# Nanobody mutations against a Sinomicrobium Fur family regulator

The target is the ferric uptake regulator, a Fur family transcriptional regulator, from Sinomicrobium.

Target sequence: MSAAMTPVNKDIENLLRSHRLKRTSARMEILSLLLGSSHTISYNDISDALGDNFDKSTVYRTLNSFEEKGIIHAVNDGTGGIKYAVTREEGREAHVHFKCDNCSQTYCLPDTKIPNVKAPRGFVIKNSSLLINGTCKYCS

Starting nanobody (VHH), numbered sequentially along the chain: EVQLVESGGGLVQAGGSLRLFCAASGFTVGTFAMAWLRQAPGKRREWVALIDIFGRAKYADSVKDRFTISRDNAKNTVSLQMNSLKPEDTAIYFCAREYYMETDLWGQGTQVTVSS

All structures and binding effects here come from model predictions, so experiments might show something different.

## G26I

The G26I mutation in the nanobody's CDR1 leaves predicted affinity about the same. Glycine has no steady contact with the target, and isoleucine only grazes A3 and T6 near the target's N-terminus, probably too lightly for the added hydrophobic surface to matter. The starting design remains the best design so far.

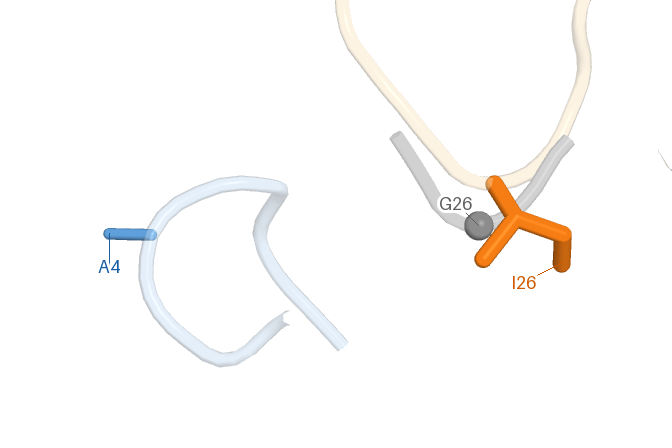
G26I near target A4, with the old side chain in gray, the new one in orange and target residues in blue. Each close-up shows one of several predicted models, with close polar atoms joined by dashes; the discussion ignores those that don't recur across predictions.

## T28V

T28V, also in CDR1, has no appreciable predicted effect. Valine swaps threonine's hydroxyl for a methyl group, but neither residue holds a contact with the target. The mutation is not kept.

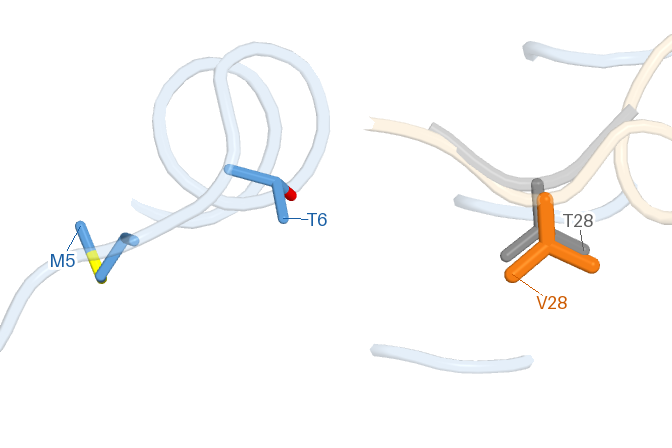
T28V with target M5 and T6.

## Y99A

Y99A in CDR3 is predicted to weaken binding greatly. The tyrosine lies against V8 and L35, hydrophobic residues in the target's helices, whereas the alanine mutant cannot be placed on the target with confidence. A methyl group covers far less surface than an aromatic ring, so this patch likely depends on a large side chain. Y99 stays.

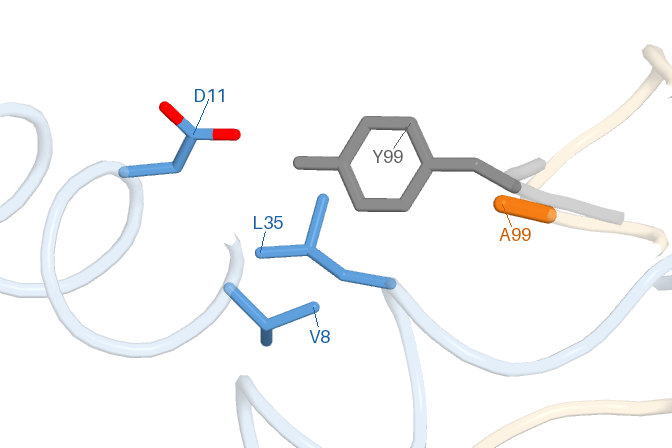
Y99A with target V8, D11 and L35.

## Y100A

At the next CDR3 position, Y100A leaves predicted affinity essentially unchanged. Alanine gives up the tyrosine's packing against target V86 and R88 but keeps the backbone-to-backbone hydrogen bond with target L35. The main chain therefore appears to matter more here than the ring. The mutation is not carried forward.

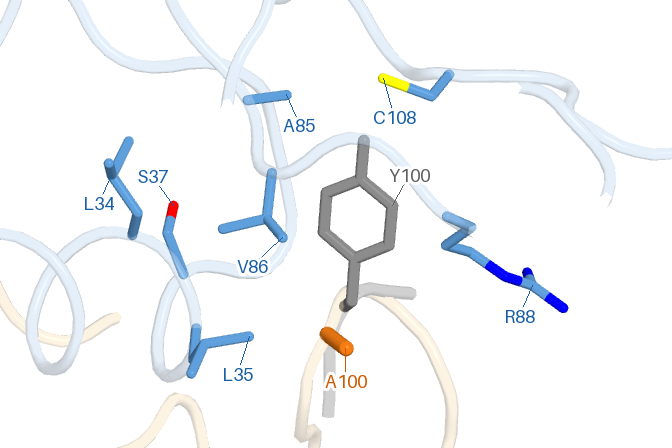
Y100A with target L35, V86, R88 and their neighbors.

## T28S

With T28S in CDR1, the predicted effect is neutral. Serine, like threonine and valine, makes no lasting contact with the target, which suggests that this position lies outside the working interface. T28 is retained.

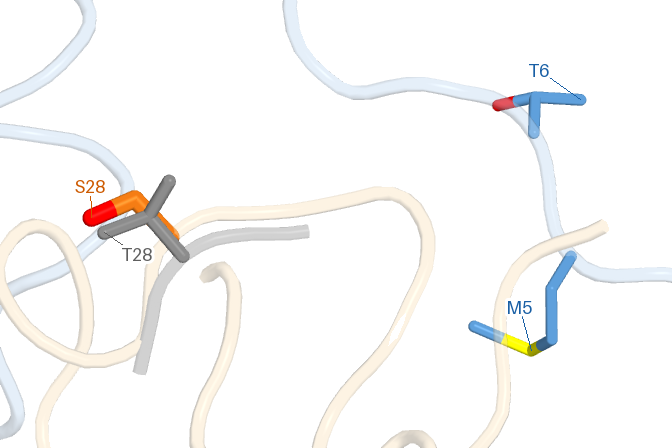
T28S with target M5 and T6.

## F27M+Y100F

F27M+Y100F, which alters CDR1 and CDR3 together, is expected to bind about as well as the starting design. The nanobody's F27 only brushes target T6, and methionine has no steady contact. At position 100, phenylalanine keeps the backbone bond to target L35 and the packing on V86 and R88, while adding packing on L35 and a backbone hydrogen bond to R88.

Elsewhere, framework residue D61 stops packing against target S140. These changes may each be minor or may offset one another, and neither mutation is kept.

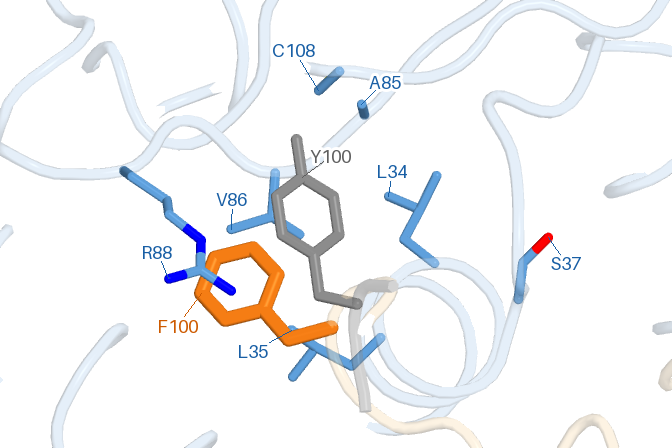
Y100F with target L35, V86, R88 and their neighbors.

## G26K

G26K in CDR1 makes no real difference to predicted binding. Where glycine has no steady contact, lysine skims target M1, T6 and P7, and the packing of nanobody D61 on target S140 again disappears. Neither a hydrophobic nor a positively charged side chain finds a firm partner from position 26, so the starting design is still the best design so far.

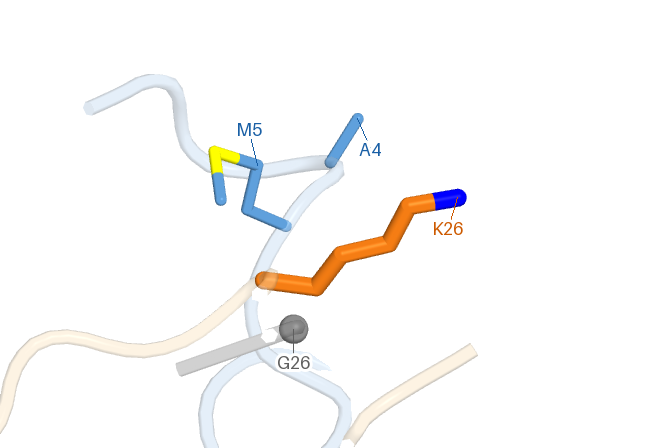
G26K with target A4 and M5.

## L50R

L50R in CDR2 is expected to reduce affinity. Leucine rests against the ring of Y138, in a loop near the target's C-terminus, and the arginine mutant yields no reliable binding arrangement. A long, charged side chain is plausibly hard to accommodate where a compact hydrophobic one meets an aromatic ring. L50 stays.

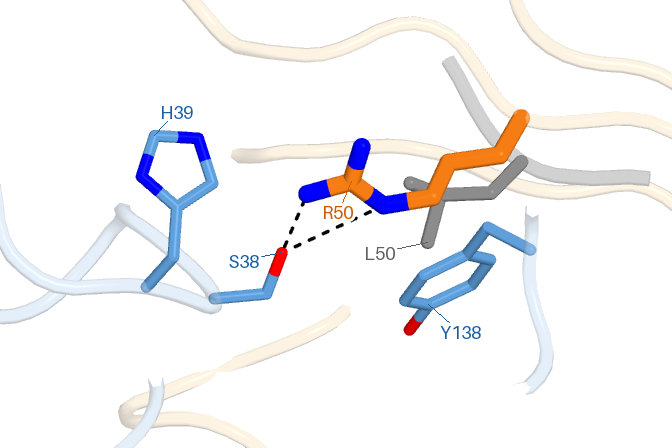
L50R with target S38, H39 and Y138.

## K58N

K58N in CDR2 is predicted to strengthen binding. Lysine packs against target C103 and Y138 and hydrogen-bonds to Y107. Asparagine loses that bond, keeps the packing and also touches target C139. Elsewhere, nanobody D52 gains a hydrogen bond to target H39, while D61 loses its packing on target S140.

The shorter, neutral side chain may let CDR2 settle more comfortably against the target's loops. This mutant becomes the best design so far.

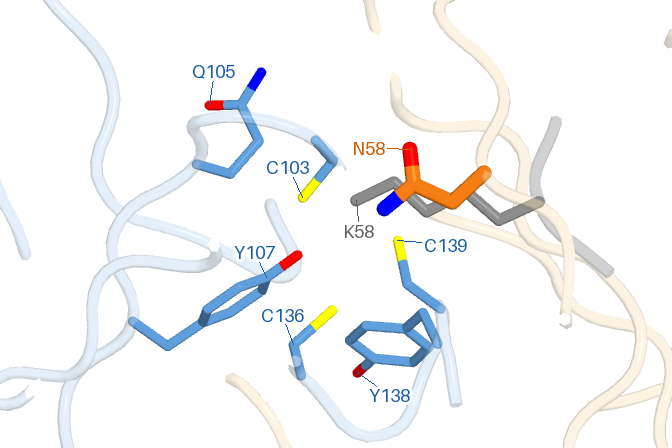
K58N with target C103, Y107, Y138, C139 and their neighbors.

## Y100N

Adding Y100N in CDR3 to the K58N design leaves predicted affinity about level. Asparagine preserves the backbone hydrogen bond and packing that the tyrosine has with target L35, but drops the contacts with V86 and R88. As with alanine, losing the ring seems to cost little. The best design so far keeps Y100.

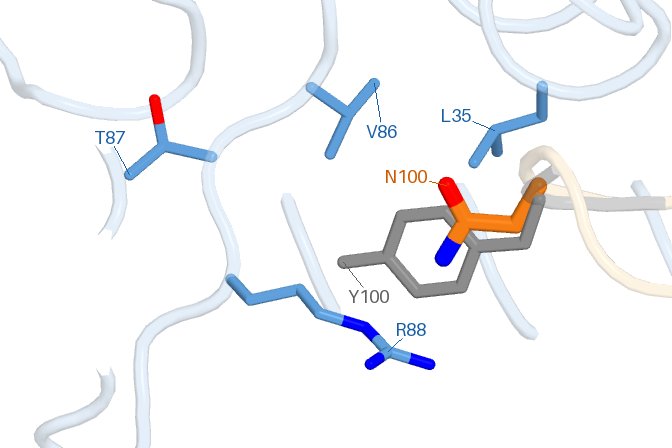
Y100N with target L35, V86, T87 and R88.

## D52Y

For D52Y in CDR2, the predicted effect is strongly negative. Aspartate hydrogen-bonds to H39 in a target loop, and with tyrosine in its place the modelled complex becomes uncertain. The mutation removes a short, charged hydrogen-bonding group and introduces a bulky ring, so lost polar pairing, crowding or both could be responsible. D52 is retained.

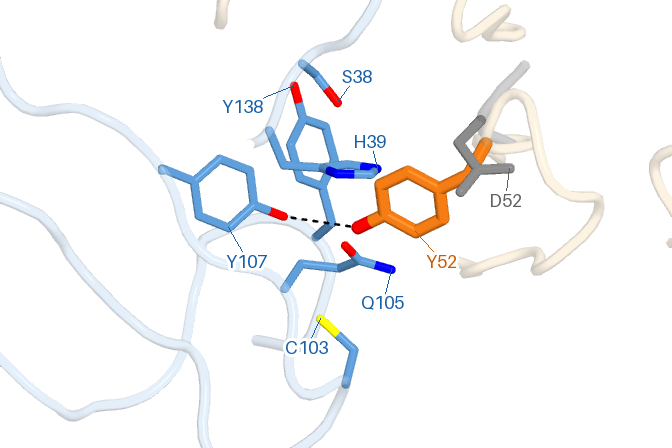
D52Y with target H39, Y107, Y138 and nearby residues.

## I53E

Predicted affinity is lower with I53E in CDR2. Isoleucine sits against L33 in a target helix. Glutamate instead packs on target S37 and hydrogen-bonds to its backbone, and nanobody E98 picks up contact with target S38. The new contacts apparently do not make up for replacing hydrophobic packing with a charged group that is costly to strip of water. I53 stays.

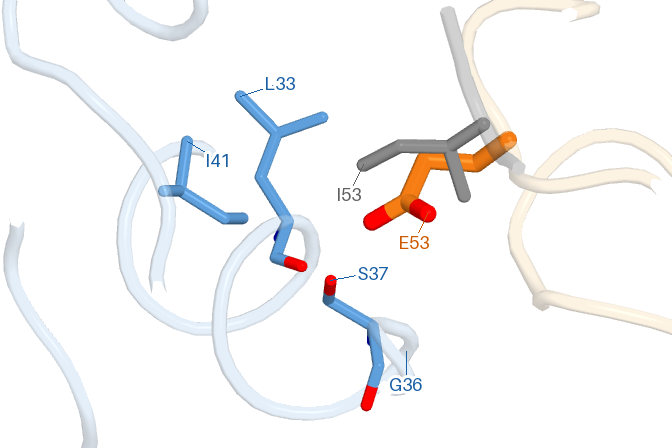
I53E with target L33, G36, S37 and I41.

## Y59D

Y59D in CDR2 is predicted neither to strengthen nor to weaken binding. Tyrosine and aspartate both make only glancing contact with target Y138 and C139. That so large a change in size and charge matters so little suggests a side chain at the margin of the interface. The mutation is not kept.

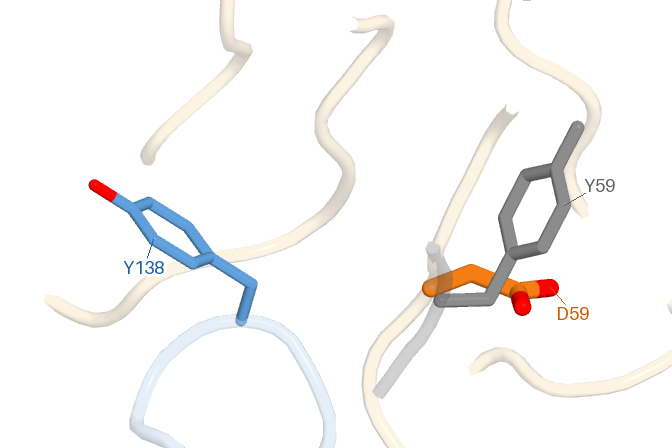
Y59D with target Y138.

## Y100N+M101Q

The CDR3 pair Y100N+M101Q is expected to enhance affinity. Glutamine keeps methionine's packing against target S38, H39 and C108, and adds a backbone-to-backbone hydrogen bond with S37 and a hydrogen bond to the backbone of C108. At position 100, asparagine keeps the bond and packing with target L35, gives up packing on V86 and R88, and forms a backbone hydrogen bond to R88.

Elsewhere, nanobody L50 and E98 gain contact with target S38, and D61 forms a backbone bond with target S140. Since Y100N alone is neutral in the same background, the gain probably comes from M101Q or from the combination. Glutamine has roughly methionine's reach, with an amide tip suited to exposed backbone groups. Both mutations join K58N in the best design so far.

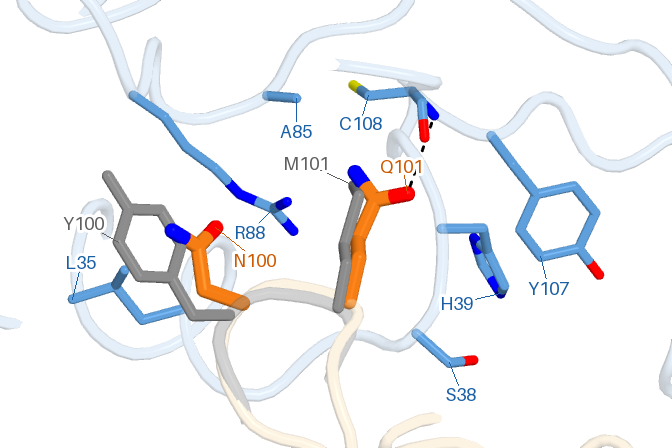
Y100N+M101Q with target L35, S38, H39, R88, C108 and nearby residues.

## Y99F

Y99F in CDR3 is predicted to weaken binding. Phenylalanine still lies against target V8 and L35, but it lacks the hydroxyl through which tyrosine now hydrogen-bonds to target D11. Taken with the larger predicted loss for alanine, this suggests that the ring supplies important packing and the hydroxyl adds a useful polar link. Y99 is retained.

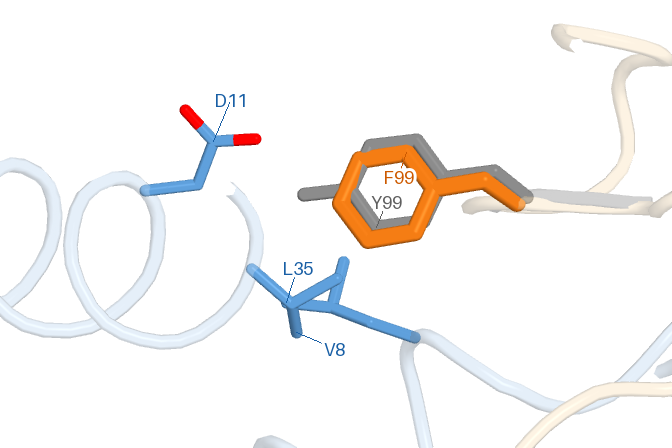
Y99F with target V8, D11 and L35.

## N100L

With N100L in CDR3, predicted affinity is much lower. Leucine keeps asparagine's backbone hydrogen bonds to target L35 and R88 and its packing on L35, and even adds packing on R88. The losses are elsewhere: nanobody A33 and L50 leave target S38, and D61 loses its backbone bond with target S140.

The local contacts do not explain the drop, especially as larger aromatic residues are tolerated here in earlier designs. Leucine may shift how the nanobody sits in this particular background. N100 stays.

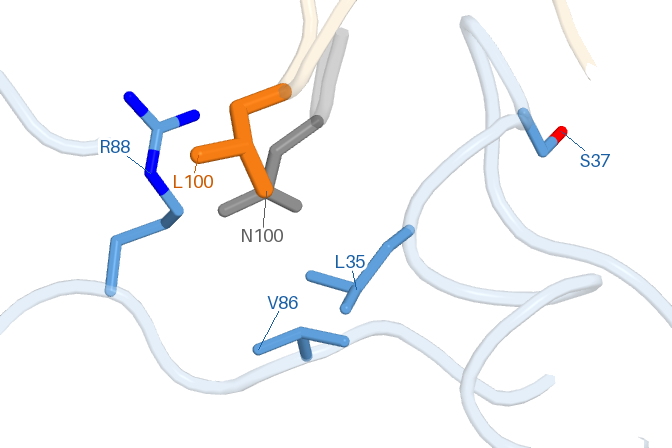
N100L with target L35, S37, V86 and R88.

## Y59K+Q101E

Y59K+Q101E, spanning CDR2 and CDR3, is expected to reduce affinity sharply. Before the change, nanobody Y59 only grazes target Y138 and C139, while Q101 packs against target S38, H39 and C108 and bonds to the backbones of S37 and C108. The mutant has no dependable modelled position on the target.

Q101E is a plausible cause, because it puts a negative charge into a closely packed site that accepts neutral methionine and glutamine. However, neither mutation is tested alone, and tolerance of aspartate at position 59 does not establish tolerance of lysine. Neither is carried forward.

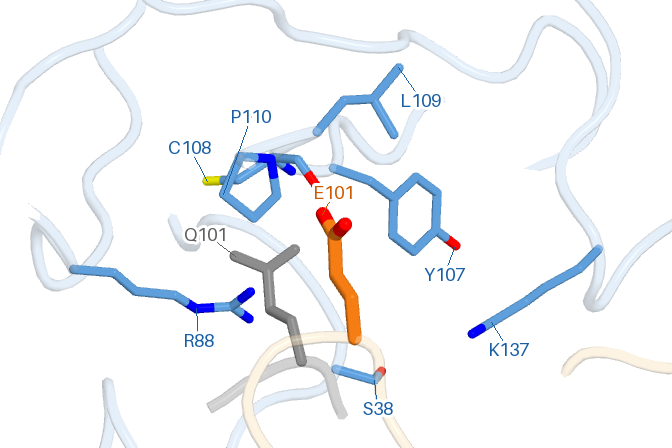
Q101E, laid onto the earlier design's pose, with target S38, Y107, C108 and nearby residues.

## E98L

The predicted effect of E98L in CDR3 is positive. Glutamate touches target S38 and hydrogen-bonds to Y138, whereas leucine packs against both. Nonpolar contact with the tyrosine ring, without the cost of partly burying a carboxylate, seems to be worth more than the lost hydrogen bond. The mutation is kept.

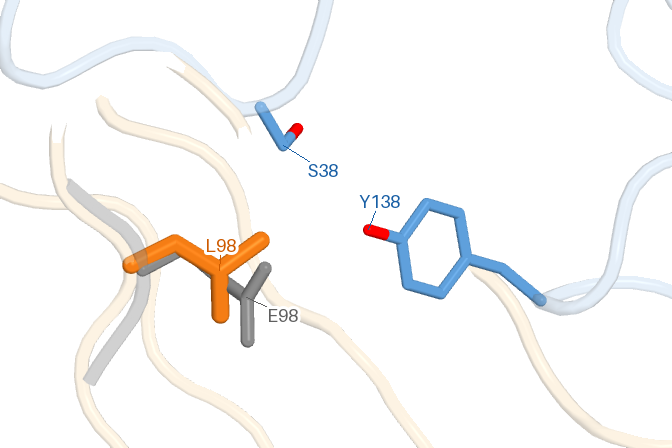
E98L with target S38 and Y138.

## The final design

The best design overall is K58N+E98L+Y100N+M101Q. Its predicted affinity is much higher than that of the starting nanobody, and its interface is modelled with confidence.

Final sequence: EVQLVESGGGLVQAGGSLRLFCAASGFTVGTFAMAWLRQAPGKRREWVALIDIFGRANYADSVKDRFTISRDNAKNTVSLQMNSLKPEDTAIYFCARLYNQETDLWGQGTQVTVSS

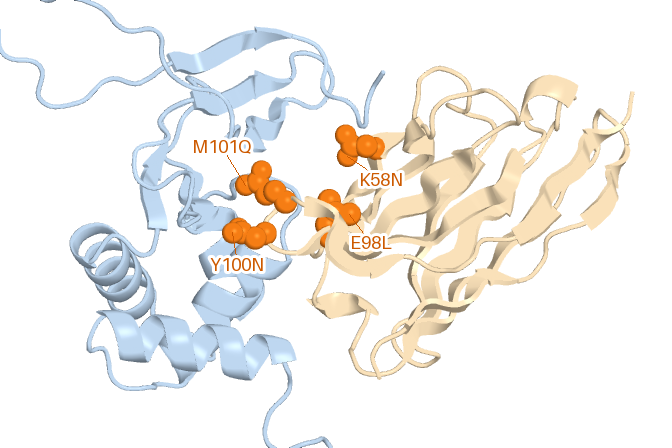
The whole final complex, with the target in pale blue, the nanobody in pale orange and the side chains that differ from the start as orange spheres.

## What this target wants from a binder

The predictions favor an interface carried mainly by CDR3 and CDR2. In CDR3, position 99 does best with tyrosine, whose ring covers target V8 and L35 while its hydroxyl reaches D11. Position 98 favors hydrophobic leucine against target S38 and Y138. Position 100 bonds to target L35 through its backbone, and asparagine there works well alongside a glutamine at 101 that links to the target backbone at S37 and C108.

In CDR2, the predictions favor hydrophobic side chains at 50 and 53, facing target Y138 and L33 respectively, along with aspartate at 52 and short, neutral asparagine at 58.

Other contacts are present in both the starting and final models but are untested by mutation. Nanobody F32 meets target V8, A33 bonds to the backbone of G36, W47 lies against K137 and Y138, and F54 against I41 and D45. Nanobody R56 and E102 form salt bridges with target D45 and R88 respectively, although E102 also ends up near the like charges of target E90 and D111.

The predictions argue against charged residues at nanobody positions 50 and 53, a bulky ring at 52, removing the ring or hydroxyl at 99, leucine at 100 alongside Q101, and the Y59K+Q101E pair. The mutants tried at CDR1 positions 26 to 28 offer no predicted gain, probably because these residues touch the target lightly at most.